Mutating a minibinder against a DUF126 domain-containing protein

The target is a DUF126 domain-containing protein from Pseudomonadota.

Target sequence: MQSPTLSLTGGRGMGAPVRGPALVSGQGFGFRYDLDSTTGVISNRDHDLYGEELAGRVLVFTKPKGGMAASWALASLRDRGIAPLAIVFREASPIFAQGALFSGLPIMHMLEGDPCALIRTGDDVALYPTEGRIDIFR

Starting binder sequence: GREEVVEKLISEMKDVQSILAREMGFPYPSDEEIERQAREFLIELSGGDESEEAFLEVLRLYEKPFFPVIKEYNQ

Predicted starting complex, target first:
């Protein structure tokens, strides 16, 4: 059993534990504003992850943009088999978290360390949302 | 009627906000803010039509809980 290289603790979250490759940005994210919900690809040319696919990844962003569309967008992605595994923010919004709750997307925020600085795209990360913990394996 | 639909939505939104406060650490919004959000939600669902007939149609579509996930967290 491998020990994690680094753990982030002290967070808050909802949803089941998940583990997978991270996709990290120093920017915010909104399903309506940044994503083509048919393809699951970041479609906003001004986003630093433009062209990246969300499928099967643990998403890490600074803050949400908007929120109510999250449940509809995620339902579409799940029907197509291309949904992300989870989303992590520095600080989530109530409206985005509400959408995550309704759609069953695991979500975490307010970790004691900065996940956008400490997690790198491609890291193998395990999320324990109700424990407020992220384990990073490099 | 319209007010019954609004009252049902407000009640469910209060339960949702309690879940969010408990699990995510968000501050619980005022009753006034929850009511405002509920009325805006209903107007959006009706396509912007604020008539009594439009709200009665929303009521028919939402005879079941607006947010069935609430039962899972409250039981």
């Amino acid at each position: 059993m491998q020990s994690p290289t680094l753990s982030l603790t002290g967070g808050r979250g909802m949803g089941a534990p998940v583990r997978g490759p991270a996709l990290v940005s120093g920017q915010g994210f909104g399903f309506r504003y940044d994503l083509d919900s048919t393809t699951g690809v970041i479609s906003n040319r001004d986003h630093d992850l433009y062209g990246e696919e969300l499928a099967g990844r643990v998403l890490v962003f600074t803050k949400p943009k908007g929120g109510m569309a999250a449940s509809w967008a995620l339902a579409s992605l799940r029907d197509r088999g291309i949904a992300p595994l989870a989303i992590v923010f520095r600080e989530a919004s109530p409206i985005f978290a509400q959408g995550a709750l309704f759609s069953g997307l695991p979500i975490m925020h307010m970790l004691e360390g900065d996940p956008c600085a400490l997690i790198r795209t491609g890291d193998d990360v395990a999320l324990y949302p109700t424990e407020g913990r992220i384990d990073i394996f490099r | 009627g319209r007010e019954e639909v609004v009252e049902k939505l407000i009640s469910e939104m209060k339960d949702v906000q309690s879940i969010l406060a408990r699990e995510m650490g968000f501050p619980y919004p005022s009753d006034e803010e929850i009511e405002r959000q509920a009325r805006e939600f209903l107007i959006e669902l009706s396509g912007g039509d604020e008539s009594e007939e439009a709200f009665l149609e929303v009521l028919r579509l939402y005879e079941k809980p607006f947010f069935p996930v609430i039962k899972e967290y409250n039981q």

All structures and effects on binding described here are computed predictions, not laboratory measurements.

1. What does Glu23→Tyr, in the binder's first helix, do? The mutant ranks about level with its parent, the best design so far, so Glu23 stays. Glutamate lies against the target's Met14. Tyrosine keeps that contact, reaches target Thr130 and forms a backbone-to-backbone hydrogen bond with target Gly13, yet these additions bring no clear gain.

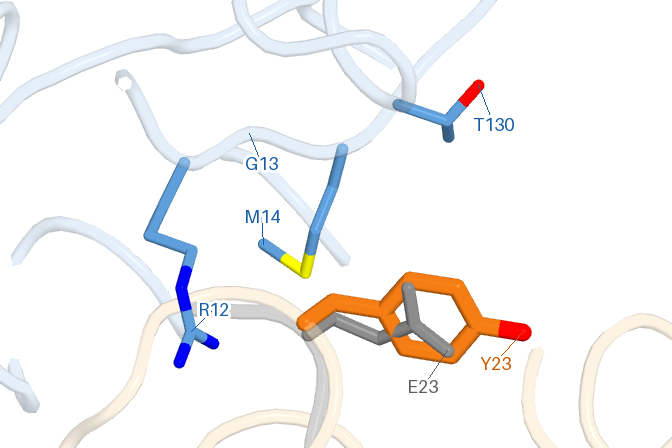
Glu23→Tyr beside target Arg12, Gly13, Met14 and Thr130, with the old side chain gray, the new one orange and target residues blue. Dashes in these pictures mark polar contacts in a single prediction; the discussion ignores those that don't recur across predictions.

2. How does the neighboring Met24→Tyr fare? It is predicted to bind worse. Methionine nestles among the target's Gly13, Met14, Ala97, Ile107 and His109, and hydrogen-bonds to His109 through backbone. Tyrosine retains only Met14, and the binder shifts, breaking its Arg22 hydrogen bond to target Arg12. A rigid ring probably cannot follow the flexible methionine into this site.

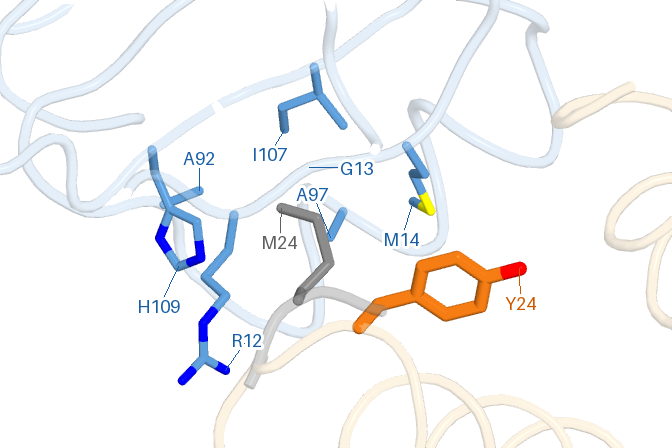
Met24→Tyr with target Gly13, Met14, Ala97, Ile107 and His109.

3. What follows from Phe67→Asn in the third helix? Predicted affinity increases, and this mutant becomes the parent. Phenylalanine touched the target's Phe102, whereas asparagine has no lasting contact. Instead, binder Tyr62 and Pro65 meet Phe102, and Pro65 also reaches target Trp72, although binder Gln17 loses its hydrogen bond to target Gln98. Removing the ring may let the helix settle more favorably against this aromatic patch.

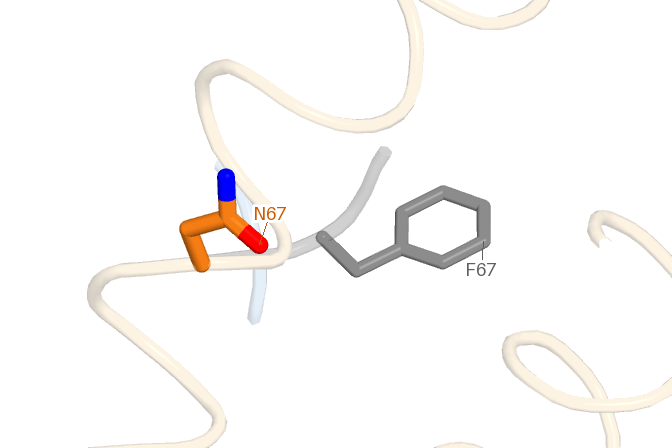
Phe67→Asn, with the old binder overlaid on the new pose and no target residue near enough to draw.

4. What about Met24→His, a smaller ring than tyrosine, in the first helix? This mutant ranks worse. Of methionine's target partners, histidine holds only Met14. The binder again moves, with its Gln17 gaining hydrogen bonds to target Pro94 and Gln98 while its Arg22 lets go of target Arg12. The site seems to prefer a pliable, nonpolar chain to either ring.

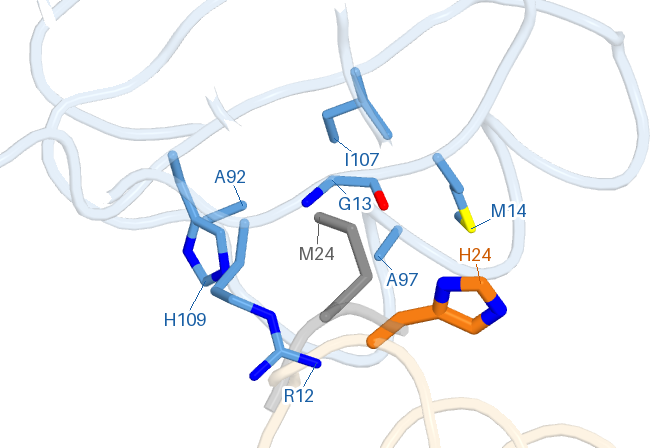
Met24→His with target Gly13, Met14, Ala97, Ile107 and His109.

5. Does shortening a first-helix acid, Glu23→Asp, matter? The mutation is predicted to impair binding. Aspartate keeps the contact with target Met14 and adds the backbone hydrogen bond to target Gly13, while binder Ile70 replaces Val69 against target Leu101. These contacts offer no clear cause, though aspartate is generally less suited to helices than glutamate.

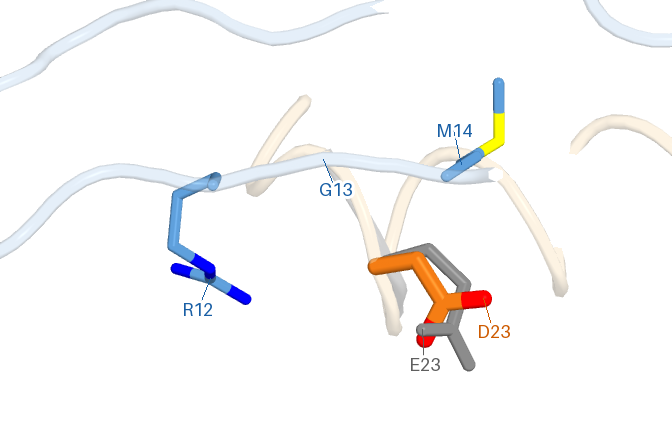
Glu23→Asp beside target Arg12, Gly13 and Met14.

6. What happens when Arg22→Gln removes a charge from the first helix? Predicted affinity decreases sharply. The backbone hydrogen bond to target Arg12 survives. Farther away, binder Pro65 leaves target Phe102 and binder Ile70 arrives there. Arginine's charge or length may matter to the binder's own structure, but the contacts do not account for so large a drop.

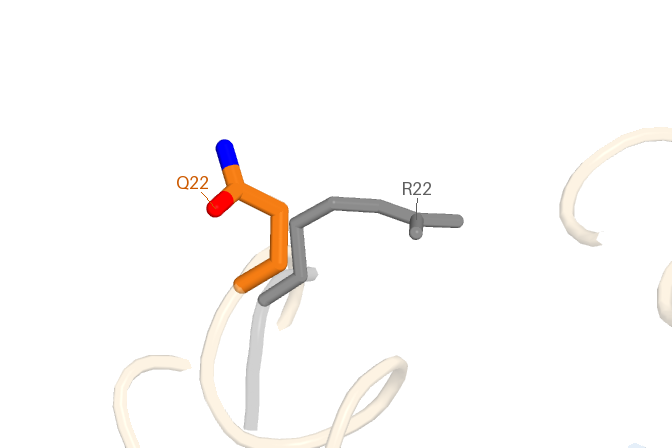
Arg22→Gln, with no target residue near enough to draw.

7. How does the third helix respond to Pro65→Thr? The mutant is predicted to bind more weakly. Proline rests against both Trp72 and Phe102 of the target, but threonine touches only Phe102. Binder Val16, Tyr62 and Val69 also lose Phe102, despite new contacts elsewhere. Proline's compact ring and constrained backbone may help arrange its neighbors around that aromatic side chain.

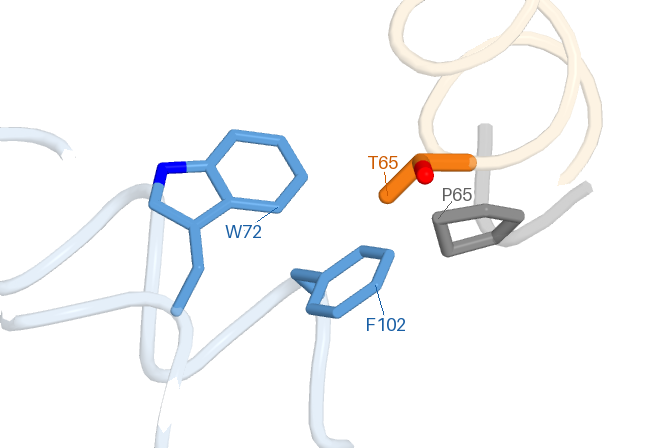
Pro65→Thr with target Trp72 and Phe102.

8. What comes of Phe26→Gln, in the loop after the first helix? It ranks worse than the parent. Phenylalanine covers the target's Ala92, Ser93, Pro94, Ala97 and His109. Glutamine still touches Pro94 and His109 and hydrogen-bonds to the backbone of Ala92 and Ser93, but both it and binder Met24 lose target Ala97. The new polar bonds apparently do not repay the lost hydrophobic cover.

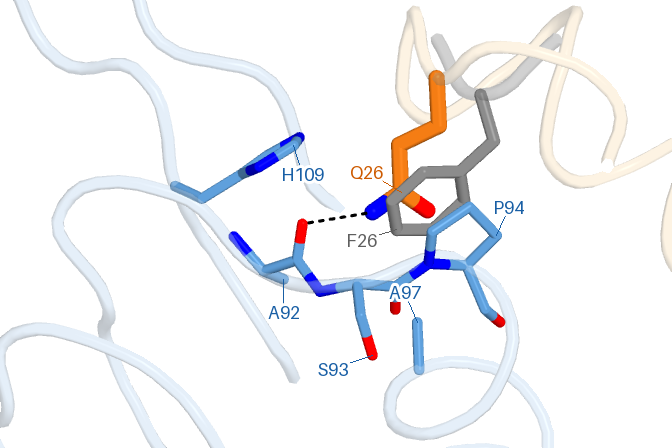
Phe26→Gln with target Ala92, Ser93, Pro94, Ala97 and His109.

9. What does an added hydroxyl, Phe41→Tyr, do in the second helix? It is predicted to impair binding. Phenylalanine contacts the target's Met68 and Trp72, and tyrosine keeps only Met68. Binder Pro65 also parts from target Trp72 and Phe102, and binder Val69 from Phe102. The longer side chain may disturb how the second and third helices sit together.

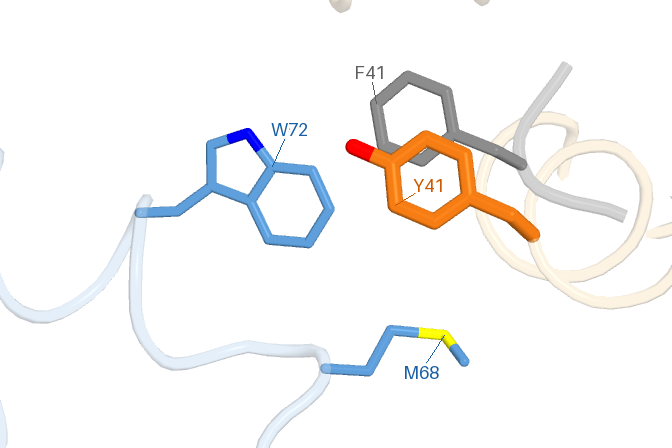
Phe41→Tyr with target Met68 and Trp72.

10. How does Met24→Tyr behave now that the parent carries Asn67? It is predicted to bind far worse. Tyrosine again gives up every target partner of methionine except Met14. As the binder shifts, its Arg22, Glu23 and Phe26 lose target Arg12, Met14 and Ala92, respectively. The change in the third helix evidently does nothing to accommodate a ring here.

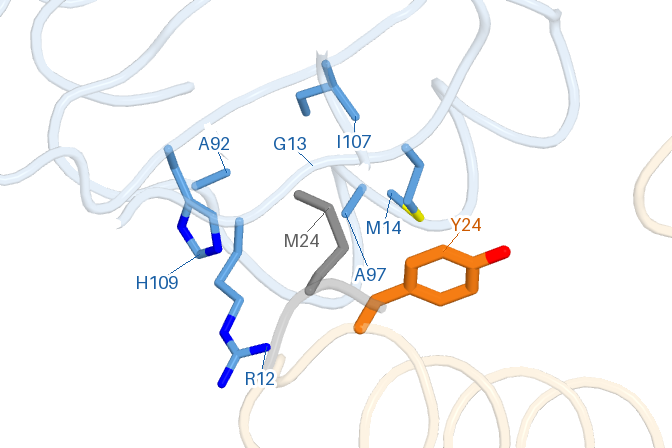
Met24→Tyr in the Asn67 parent, with target Gly13, Met14, Ala97, Ile107 and His109.

11. What is the effect of trimming the first helix with Leu20→Ala? Predicted affinity decreases steeply. Leucine spans the target's Met14, Ala97 and Gln98, while alanine only grazes Met14. New polar contacts appear, including a salt bridge from binder Glu44 to target Arg32, but they seem a poor exchange for leucine's nonpolar bulk.

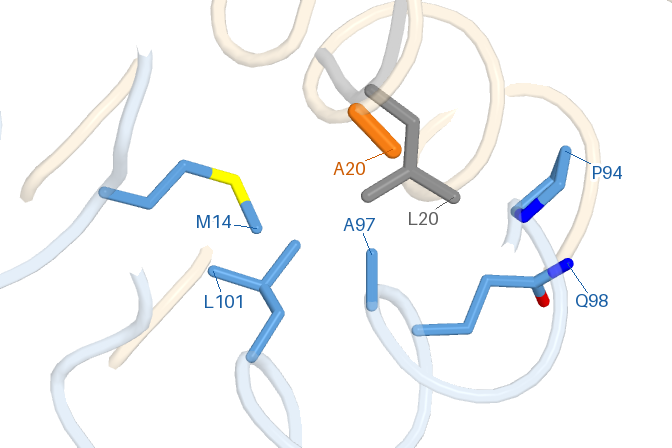
Leu20→Ala with target Met14, Pro94, Ala97, Gln98 and Leu101.

12. And what of adding bulk next door, with Ala21→Leu? The mutant ranks worse. Both side chains merely brush target Arg12, so the extra carbons find little to cover. Binder Gln37, Glu44 and Leu45 pick up target Ile95, Arg32 and Ala69, respectively, which leaves the decline unexplained.

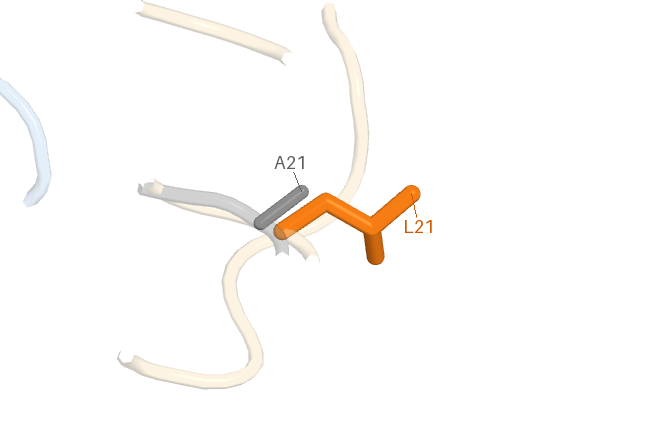
Ala21→Leu, with no target residue near enough to draw.

13. How does Glu23→Met, an uncharged chain in the first helix, compare? It is predicted to bind much more weakly. Like tyrosine, methionine keeps target Met14 and adds Thr130 and the Gly13 backbone bond. Since tyrosine was tolerated, neither those contacts nor the missing charge explains the difference. Distant changes may contribute: binder Phe41 and Pro65 lose target Trp72, and binder Val69 loses target Phe102.

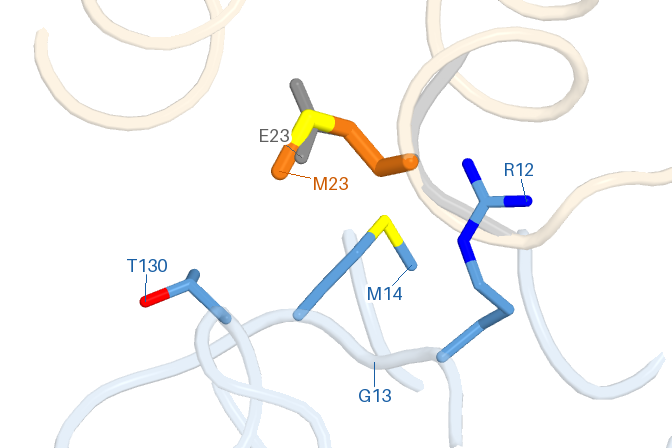
Glu23→Met beside target Arg12, Gly13, Met14 and Thr130.

14. What does the nonpolar swap Pro65→Val do in the third helix? The mutant is predicted to bind worse. Valine, like threonine, keeps target Phe102 and loses Trp72. Binder Leu61 reaches Trp72 instead, but binder Phe41 leaves it, and binder Val16 and Leu20 lose target Phe102 and Met14, respectively. With polar and nonpolar replacements both behind, proline's shape is the likelier asset.

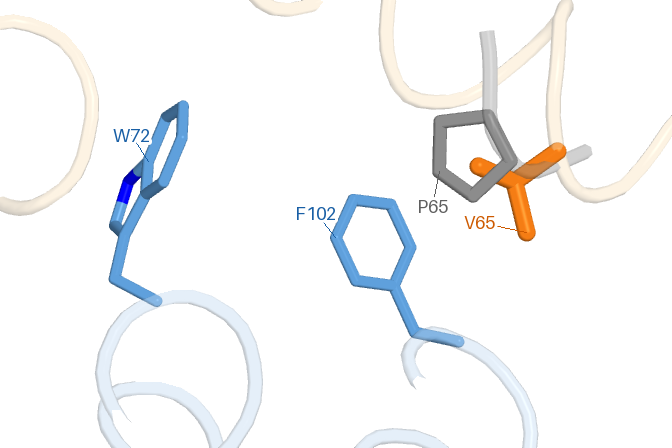
Pro65→Val with target Trp72 and Phe102.

15. What if Phe41→Val shrinks the second-helix side chain? Predicted affinity is essentially unchanged, and the parent is retained. Valine still reaches target Met68, although both it and binder Pro65 are out of touch with target Trp72. Those Trp72 contacts therefore look dispensable here, and their loss alone is unlikely to explain the Tyr41 result.

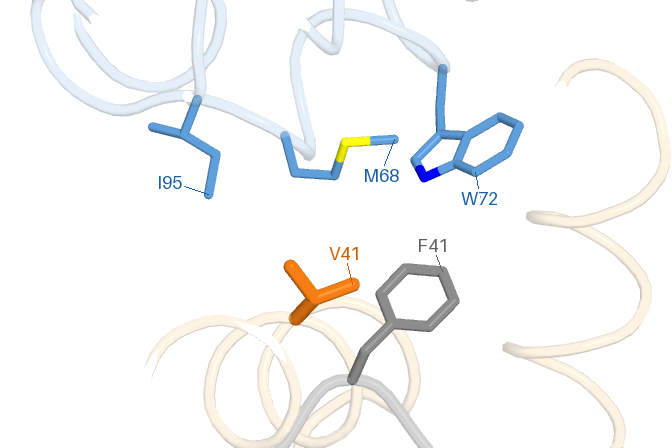
Phe41→Val with target Met68, Trp72 and Ile95.

16. How does Tyr73→Val, late in the third helix, turn out? It is predicted to impair binding. Tyrosine leans on the target's Leu101, whereas valine makes no consistent contact. Binder Phe41 and Pro65 also lose target Trp72, and Pro65 loses target Phe102. A long side chain may be needed to reach Leu101 and steady this helix.

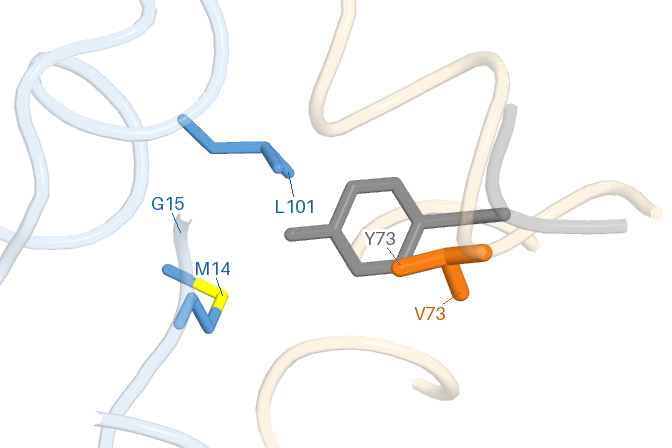
Tyr73→Val with target Met14, Gly15 and Leu101.

17. What about a larger ring in the second helix, Phe41→Trp? This mutant ranks worse. Tryptophan keeps target Met68 and trades Trp72 for Ile95, while binder Pro65 also loses target Trp72. Valine shed the same contacts without a clear penalty, so size is the more plausible problem: both side chains larger than phenylalanine fall behind.

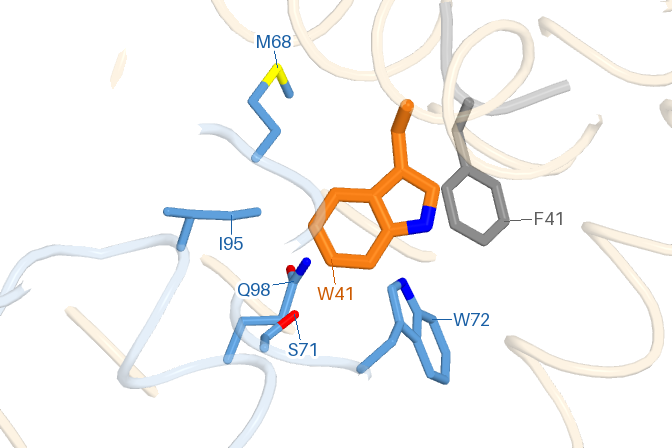
Phe41→Trp with target Met68, Ser71, Trp72, Ile95 and Gln98.

18. Does exchanging isomers in the first helix, Ile19→Leu, make a difference? The mutant is predicted to bind far more weakly. Isoleucine lightly skims the target's Met14 and Leu101, while leucine sits firmly against Met14. However, binder Leu20 loses target Met14, binder Met24 loses target Ala97, and binder Val69 loses target Phe102. The altered branching may gain one contact by unsettling more valuable ones.

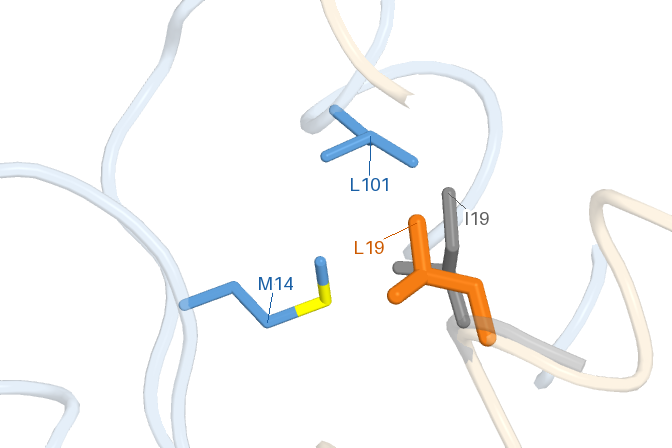
Ile19→Leu with target Met14 and Leu101.

19. What results from Lys64→Ala in the third helix? The mutant is predicted to bind more tightly and becomes the parent. Neither lysine nor alanine makes a persistent contact with the target, so the interface gives no direct explanation. Removing a charged, flexible side chain beside binder Pro65 might help the helix take a suitable shape.

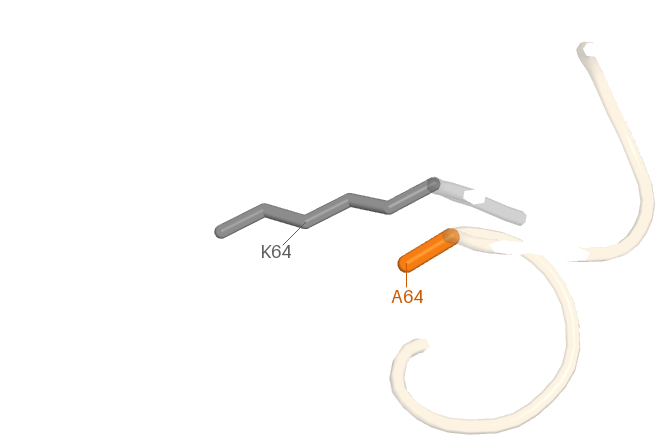
Lys64→Ala, with no target residue near enough to draw.

The best design overall carries Phe67→Asn and Lys64→Ala. It ranks far better than the starting binder, and its interface is predicted with confidence.

Final binder sequence: GREEVVEKLISEMKDVQSILAREMGFPYPSDEEIERQAREFLIELSGGDESEEAFLEVLRLYEAPFNPVIKEYNQ

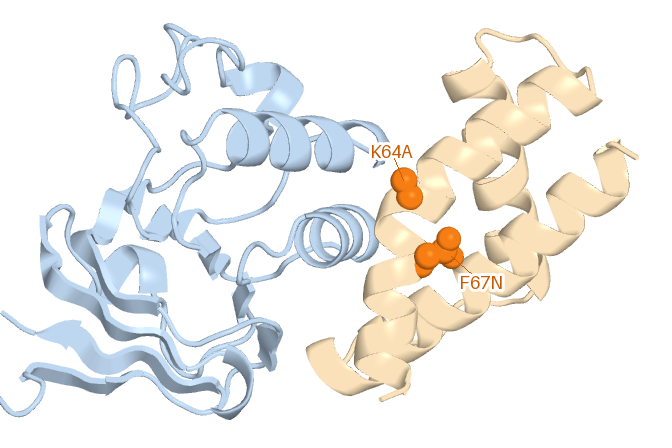
The final complex, with the target pale blue, the binder pale orange and the changed side chains, Ala64 and Asn67, as orange spheres.

What does this target want from a binder? The predictions favor close-fitting nonpolar side chains from the first helix and the loop after it. The binder needs a flexible methionine at position 24, among target Gly13, Met14, Ala97, Ile107 and His109. It benefits from leucine's bulk at 20, across target Met14, Pro94, Ala97 and Gln98, and from phenylalanine at 26, over target Ala92, Ser93 and Pro94. Nearby, the predictions support keeping Ile19, Ala21 and Arg22, with glutamate or tyrosine at 23.

The target's Trp72, Leu101 and Phe102 form a further hydrophobic patch. Binder Val16, Tyr62, Pro65, Phe66 and Val69 surround Phe102, with proline preferred at 65, and the long Tyr73 reaches Leu101. Binder Leu45 meets Trp72, while position 41 accepts phenylalanine or valine against target Met68. Alanine at 64 and asparagine at 67 are favored even though neither is in steady contact with the target.

The predictions argue against rings at binder position 24, side chains larger than phenylalanine at 41, aspartate or methionine at 23, and shrinking Leu20 or Tyr73. They also discourage trading hydrophobic cover for hydrogen bonds at 26, or gaining one contact at the expense of the neighbors' fit.